# Designing a minibinder against a bacterial tyrosine phosphatase domain

The target was a protein from Pseudomonadota containing a tyrosine-specific protein phosphatase domain.

Target sequence: MADWKIDSLTLPDSQARIGLCGCPGQSASLYRDLLRLRNWGARGLVTLIEDHEFELLGVTSLPREIEALGMRWWHLPIRDMDTPDASFEIRWQKGGQELRSLLGEGFSVALHCRGGKGRTGTIAARLLVELGSAPALAIERVRAVRPGSIETRAQEEFVHACKLA

The starting design was a helical binder of 86 residues: MIPADGATPEQREAARRLYRRVLRRLIRAAREAIERGEPNPDQVLYRTKDALKEEMKAQGLLTSEELRRFQETYRAGRRIIQRHRQ

The predicted pose of the binder on its target:
């Protein structure tokens, strides 16, 4: 990606937005990208990259810098090109509830992985479905705001299996 | 077989060639990064994986089986690098 940006997914019954972006700090400094998230209106950031990816992407300071900027942080790792596993689902019981609560209250959140498309798009669509969208419409909306999102058939099938929460 | 539905025999063969090339390149990237003495061979492998992922996406969505094998090949490459560091 030549240009890091936050693509916005609006919600029909709320002022809240779900932001989709690639990993901050890849072209600009991490601090500048996190400030852009805050200025965009993010109450918090969901990081979907695995533990080993933090060093590889040069963002080991991300949890500290998010907290210093007054934003909430969720680490919900997913293997690249994959779908949530059992460990993710345990964390999602609480994390998903917190995210849906914030969105319902009008507060925006952002999601990122490496490129901001596969893993990020899958969880964005999951949130839409859990908030009431039909799965096919959720996928369509995510891809409309961020082309190329939801990168694998397994990720599509995962979204189709998601339920209203 | 990658593009089962509606793909021509030519499209299926092209996808199979790309897939085989991608797996070979991914393992080679790990070995060559070590052989070249790259200061950060893990980063070289990671970036190669990402570039190869984009090539595969350009040809269509990955099947679940090919995705699994691609991921396993990436993990194998990581293990090659980890063993070298010992």
């Amino acid at each position: 990606m030549a240009d890091w940006k936050i693509d916005s997914l609006t919600l029909p019954d709320s002022q809240a937005r779900i932001g989709l972006c690639g990993c901050p700090g890849q072209s600009a400094s991490l601090y500048r990208d996190l400030l852009r998230l805050r200025n965009w209106g993010a109450r918090g950031l969901v990081t979907l990259i695995e533990d080993h990816e933090f060093e590889l992407l040069g963002v080991t300071s991300l949890p500290r810098e998010i907290e210093a900027l007054g934003m909430r942080w969720w680490h919900l790792p997913i293997r690249d090109m994959d779908t949530p596993d059992a460990s993710f689902e345990i964390r999602w019981q609480k994390g998903g509830q917190e995210l849906r609560s914030l969105l319902g209250e009008g507060f925006s959140v952002a999601l990122h992985c490496r490129g901001g498309k596969g893993r990020t798009g899958t969880i964005a669509a999951r949130l839409l479905v859990e908030l009431g969208s039909a799965p096919a419409l959720a996928i369509e909306r995510v891809r409309a705001v961020r082309p190329g999102s939801i990168e694998t058939r397994a990720q599509e099938e995962f979204v189709h299996a998601c339920k209203l929460a | 077989m990658i593009p089962a539905d509606g793909a021509t025999p030519e499209q299926r063969e092209a996808a199979r060639r790309l897939y085989r090339r991608v797996l070979r390149r991914l393992i080679r990237a790990a070995r060559e990064a070590i052989e070249r003495g790259e200061p950060n061979p893990d980063q070289v492998l990671y970036r190669t994986k990402d570039a190869l992922k984009e090539e595969m996406k350009a040809q269509g969505l990955l099947t679940s089986e090919e995705l699994r094998r691609f991921q396993e090949t990436y993990r194998a490459g990581r293990r090659i690098i980890q063993r070298h560091r010992q």

The site on the target included a helical patch (His52, Glu53, Leu56 and Leu57), a loop from Arg79 to Asp82, Arg114, and a stretch around Glu151 to Glu156. The binder faced it mainly with its second and third helices and the loop between them. Mutated positions below are always the binder's.

All structures and binding effects here were computed, not measured, and may be mistaken.

## Step 1: Position 67

Leu67 to Val, in the third helix, was predicted to be helpful and gave the current lead. Both side chains rested against the target's Met81 and Thr152, while the binder's Asp50 gained packing against target Arg114. The smaller valine may have let the helices settle more comfortably.

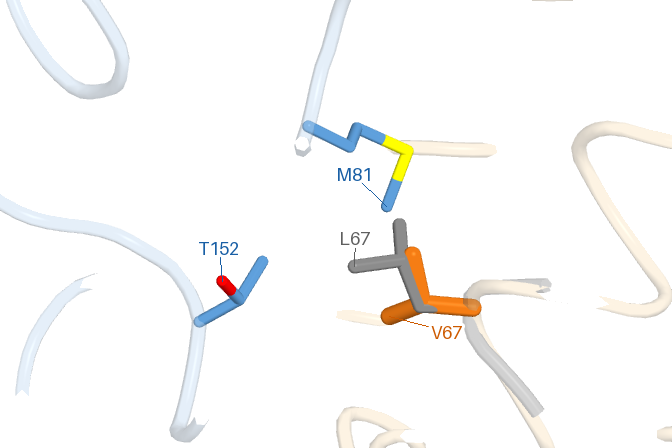
Leu67 to Val beside Met81 and Thr152, with the old side chain gray, the new one orange and target residues blue. These views use one predicted model apiece and draw its polar contacts as dashes; the description keeps to bonds found in a majority of the models.

## Step 2: Positions 42, 46 and 63

With Asp42 to Phe, Tyr46 to Pro and Thr63 to Val, computed binding went down sharply, and the variant was discarded. It could not be placed reliably on the target. Asp42 and Thr63 had been peripheral, but Tyr46, in the second helix, had hydrogen-bonded to the target's Glu53 and packed against Glu53, Leu56, Leu57 and Arg114. Proline, which also disrupts helices, was the likeliest culprit, though it was not tested alone.

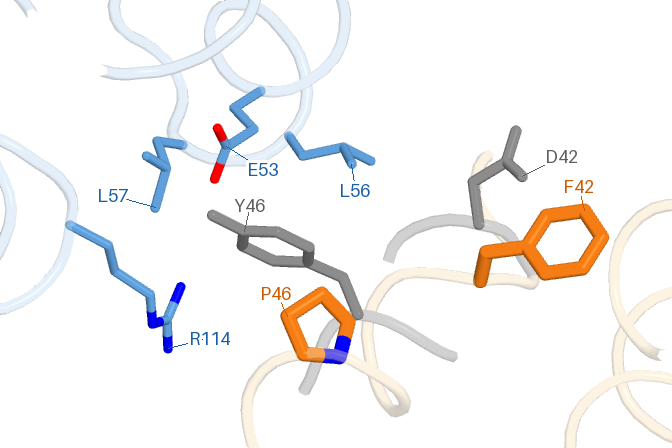
Tyr46 to Pro and Asp42 to Phe, laid onto the earlier pose, near target Glu53, Leu56, Leu57 and Arg114.

## Step 3: Positions 46, 64 and 78

Tyr46 to Glu, Ser64 to Met and Arg78 to Tyr were together expected to reduce affinity greatly, and were dropped. Again no trustworthy pose emerged. The variant replaced the tyrosine ring with an acid near the target's Glu53, added bulk beside Ala154 and changed a residue that had leaned on His52. Any of these could have contributed.

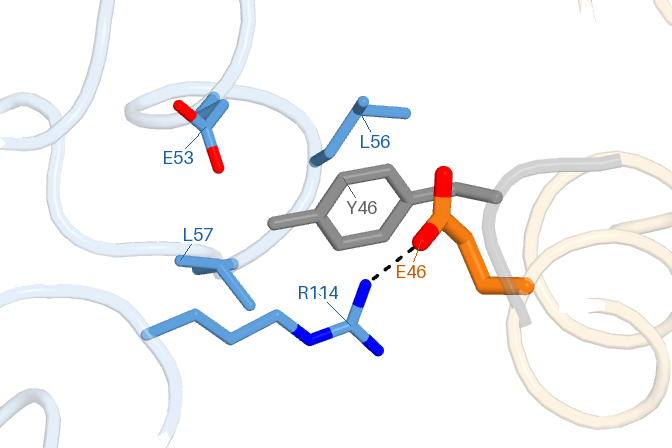
Tyr46 to Glu with target Glu53, Leu56, Leu57 and Arg114.

## Step 4: Positions 62, 64 and 71

After Leu62 to Phe, Ser64 to Pro and Gln71 to Asn, predicted binding was essentially unchanged, so the current lead stayed. Phe62 packed against the target's Met81 and Thr152, which leucine had only grazed, and Pro64 remained marginal. Like glutamine, Asn71 lay against target Arg79 and hydrogen-bonded to the Asp80 backbone. Individual effects could not be separated.

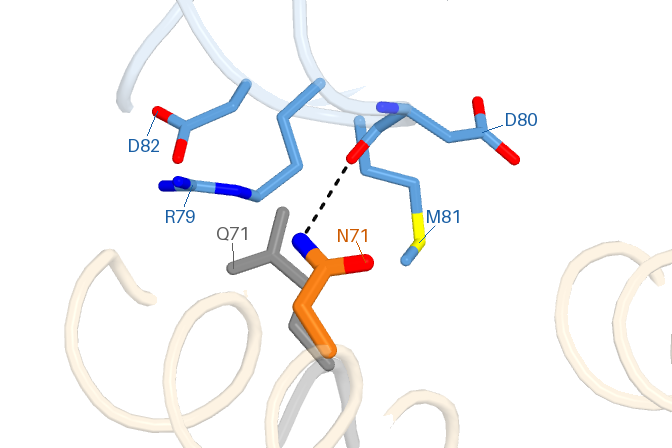
Gln71 to Asn beside the target loop from Arg79 to Asp82.

## Step 5: Position 75

Arg75 to Asn, in the third helix, was predicted to be harmless but no better, and was not kept. It removed a positive charge near the target's Arg79, leaving no stable contact. Elsewhere, binder Lys57 and Leu61 gained contacts with target Gly148 and Thr152, respectively, while binder Arg78 left target His52.

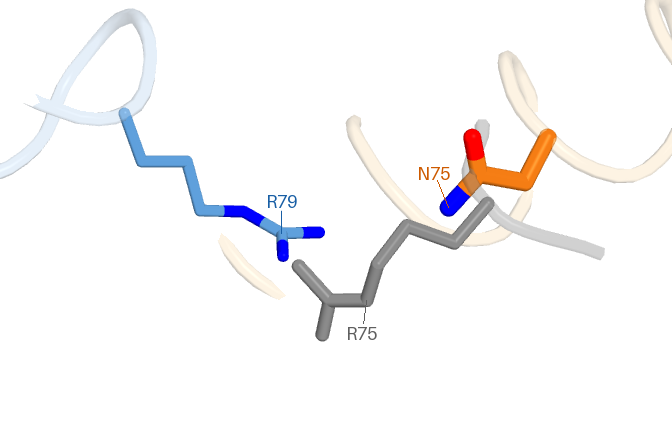
Arg75 to Asn near target Arg79.

## Step 6: Position 46

Tyr46 to Asp was predicted to be harmful and was rejected. Aspartate still touched the target's Leu56 and formed a salt bridge with Arg114, but lost Leu57 and the hydrogen bond to Glu53. The new charge pair apparently could not replace a broad aromatic surface tipped with a hydroxyl.

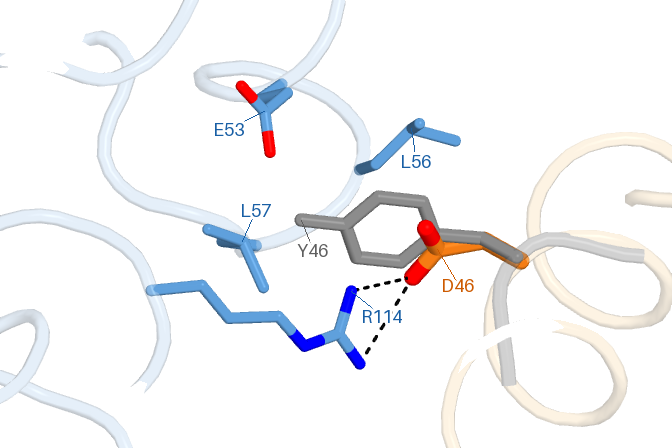
Tyr46 to Asp among target Glu53, Leu56, Leu57 and Arg114.

## Step 7: Position 71

With Gln71 to Asn alone, computed binding went up, and this variant became the current lead. The shorter amide kept the hydrogen bond to the target's Asp80 backbone but no longer packed against Arg79. Asparagine may make that bond with less flexibility to lose, a benefit the accompanying mutations could have masked in step 4.

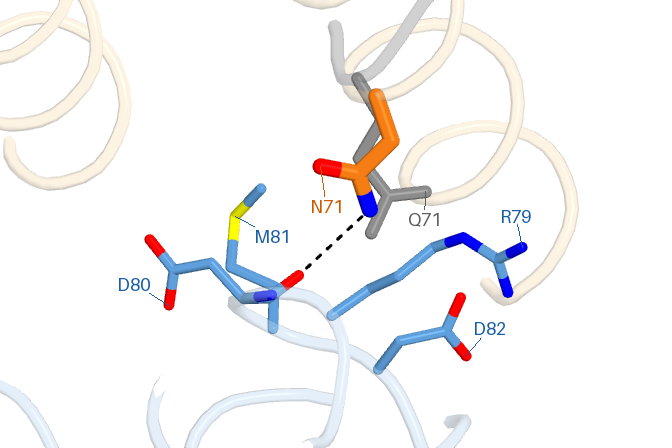
Gln71 to Asn with target Arg79, Asp80, Met81 and Asp82.

## Step 8: Positions 74, 75 and 78

Predicted binding was greatly reduced by Tyr74 to Phe, Arg75 to Lys and Arg78 to His, and none was retained. No dependable complex was modelled. Tyr74 and Arg78 had both packed against the target's His52, and phenylalanine lacks the hydroxyl through which Tyr74 hydrogen-bonded to it. Disturbing that patch seemed a likelier cause than the conservative swap at 75.

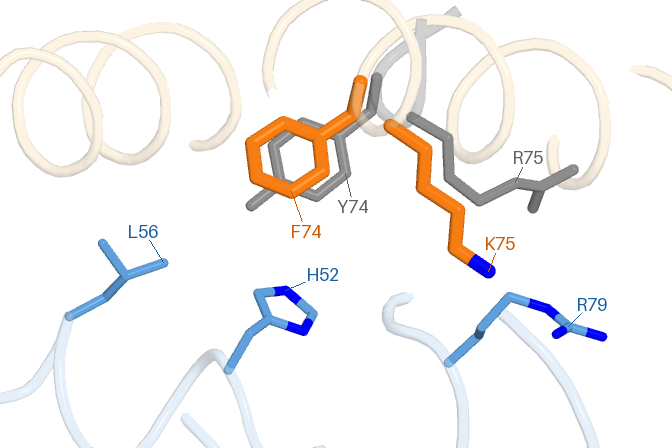
Tyr74 to Phe and Arg75 to Lys near target His52, Leu56 and Arg79.

## Step 9: Position 43

Gln43 to Ser, in the second helix, left computed binding about level and was not adopted. Glutamine had packed against the target's Leu56 and hydrogen-bonded to its backbone, whereas serine hardly reached it. New contacts from binder Leu61 to target Glu156, and from binder Leu62 to the Ala154 backbone, may have compensated.

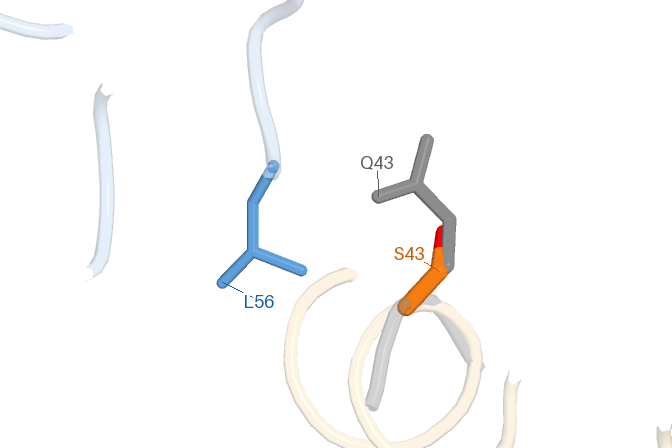
Gln43 to Ser beside target Leu56.

## Step 10: Position 67

Val67 to Phe was expected to reduce affinity substantially, so valine stayed. The ring still met the target's Met81 and Thr152 but lost Asp82. Binder Leu62 also lost its packing on target Thr152 and its backbone hydrogen bond to Arg153, though contacts appeared with Ala154 and Glu156. Together with step 1, this suggested a tight space where bulk displaces the neighboring binder loop.

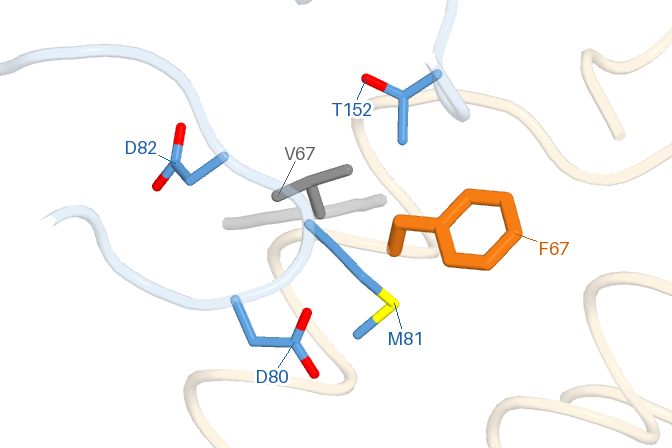
Val67 to Phe with target Asp80, Met81, Asp82 and Thr152.

## Step 11: Positions 43, 46 and 64

Computed binding went down with Gln43 to Phe, Tyr46 to Trp and Ser64 to Leu, and the set was abandoned. Phe43 and Trp46 still covered the target's Leu56, but the hydrogen bonds to its backbone and to Glu53 were gone. Leu64 pressed against target Ala154. Binder Arg68 gained a salt bridge to target Asp82, while binder Asp50 approached the like-charged Asp80. Added hydrophobic bulk did not seem to repay the lost polar contacts.

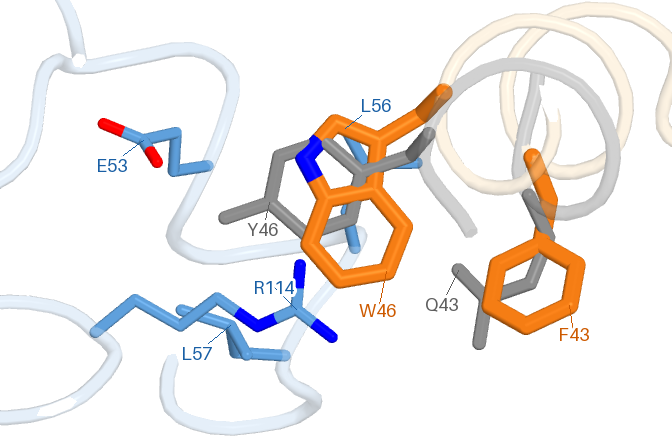
Tyr46 to Trp and Gln43 to Phe with target Glu53, Leu56, Leu57 and Arg114.

## Step 12: Position 62

Leu62 to Phe, in the connecting loop, made little difference to predicted binding and was set aside. Phenylalanine kept the packing on the target's Thr152 and added Met81, but the backbone hydrogen bond to Arg153 disappeared, and binder Asp50 again neared target Asp80. Gains and losses may have cancelled.

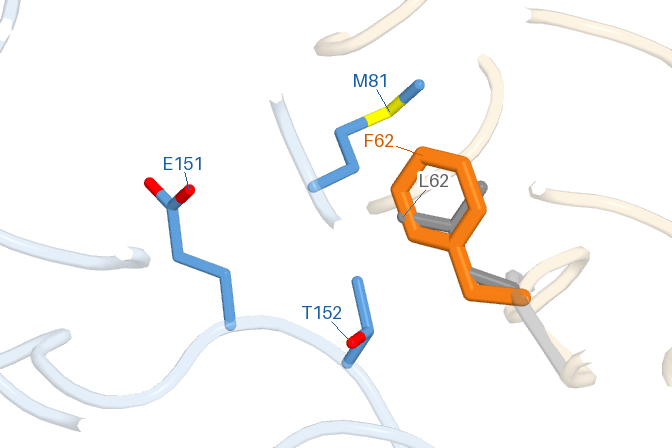
Leu62 to Phe near target Met81, Glu151 and Thr152.

## Step 13: Positions 5, 61 and 64

Asp5 to Pro, Leu61 to Gln and Ser64 to Ala were together expected to enhance affinity, and all entered the current lead. Leu61 had held no lasting contact, whereas Gln61 packed against the target's Arg153 and hydrogen-bonded to Glu156. Position 5 stayed off the interface, Ala64 only brushed target Ala154, and binder Leu62 lost its packing on Thr152. A polar side chain meeting charged neighbors made Gln61 a plausible explanation, but it was never isolated.

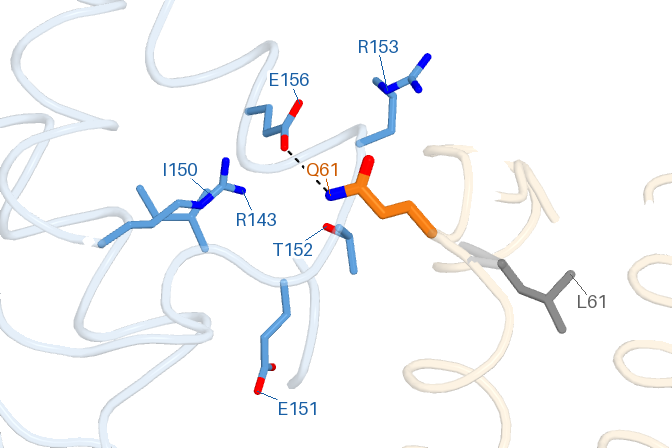
Leu61 to Gln with nearby target residues, including Arg143, Arg153 and Glu156.

## Step 14: Position 57

Lys57 to Met, in the second helix, reduced predicted binding and was not carried forward. Methionine still packed against the target's Glu151 and also reached Met81, but could not form lysine's salt bridge to Glu151. Binder Leu62 lost its backbone bond to target Arg153 as well. Charge appeared to matter more here than extra nonpolar contact.

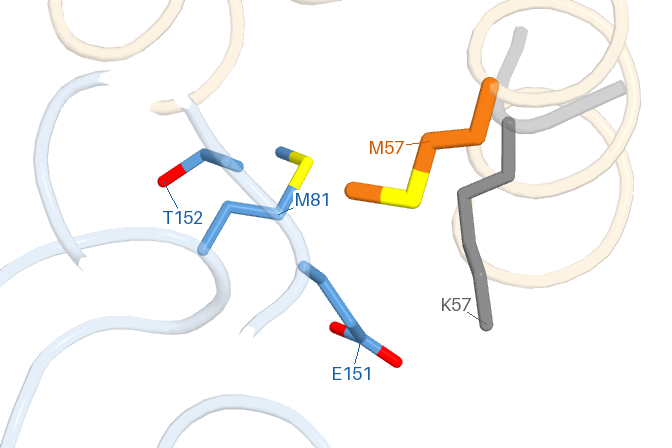
Lys57 to Met with target Met81, Glu151 and Thr152.

## Step 15: Positions 26, 32 and 63

The combination of Leu26 to Ile, Glu32 to Arg and Thr63 to Ser was predicted to be harmful and was discarded. The first two lay in the first helix, off the interface, and Ser63 gave up only a glancing contact with the target's Arg153. Those contacts explained little. The effect may have been indirect, since binder Lys53 lost its salt bridge to target Glu151 and binder Asp50 drew near target Asp80.

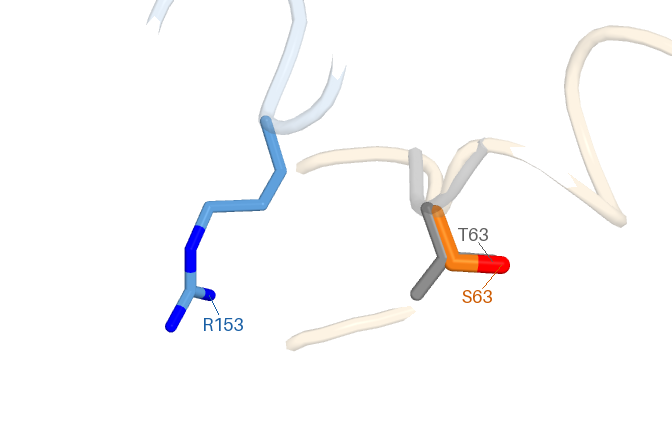
Thr63 to Ser near target Arg153.

## Step 16: Position 75

With Arg75 to Glu, predicted binding was about the same, and the current lead stood. Charge reversal might have turned repulsion from the target's Arg79 into attraction, but glutamate found no steady partner. As in step 5, this position seemed to contribute little.

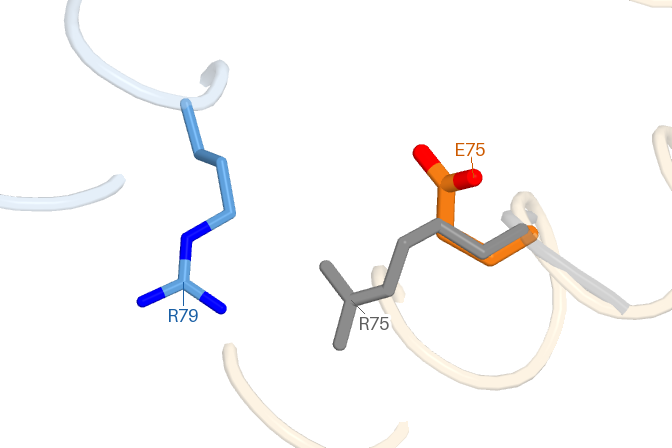
Arg75 to Glu near target Arg79.

## Step 17: Position 64

Ala64 to Phe, at the start of the third helix, sent computed binding down steeply and was rejected. The ring packed against the target's Ala154, which alanine had merely skimmed. That contact alone did not explain the loss, but crowding would fit, since the variants carrying methionine or leucine here also fared poorly.

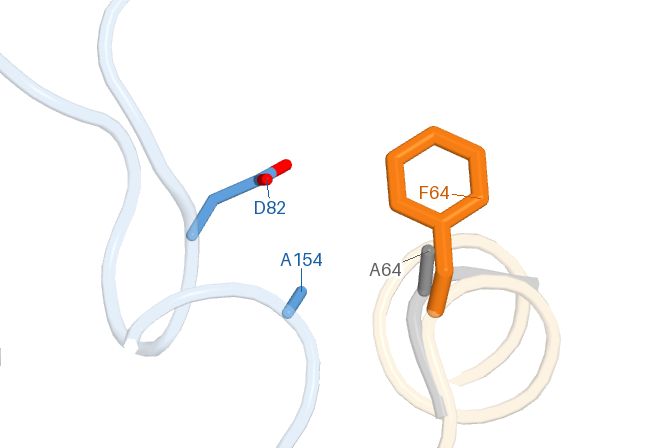
Ala64 to Phe near target Asp82 and Ala154.

## The final design

The best design came from step 13 and carried Asp5 to Pro, Leu61 to Gln, Ser64 to Ala, Leu67 to Val and Gln71 to Asn. Its predicted binding was greatly improved over the start, and its interface was modelled with confidence.

Final sequence: MIPAPGATPEQREAARRLYRRVLRRLIRAAREAIERGEPNPDQVLYRTKDALKEEMKAQGQLTAEEVRRFNETYRAGRRIIQRHRQ

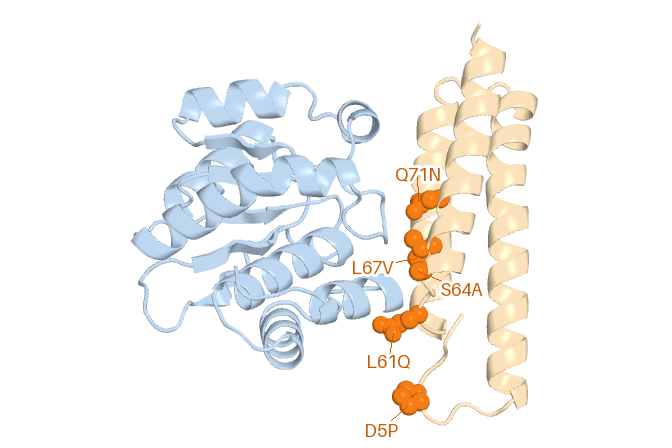
The final complex, with the target pale blue, the binder pale orange and side chains that differ from the start as orange spheres.

## What this target wants from a binder

Along the binder's second helix, the predictions favored tyrosine at 46, covering the target's Leu56, Leu57 and Arg114 while hydrogen-bonding to Glu53. They also favored a positive charge at 57 to meet target Glu151. Binder Lys49 and Lys53 paired with target Asp80, and binder Asp50 with Arg114, although these positions were never mutated.

Around the target's Met81 loop, the predictions favored compact side chains: valine at 67, beside the untested Phe70, and asparagine at 71 to bond with the Asp80 backbone. Grouped mutations gave weaker support for glutamine at 61, facing target Glu156, and for keeping Tyr74 and Arg78 against target His52. Positions 43, 62 and 75 tolerated the single substitutions tried.

The predictions argued against bulk at 64 or 67, against replacing Tyr46, and against trading hydrogen bonds or the Lys57 salt bridge for more hydrophobic surface.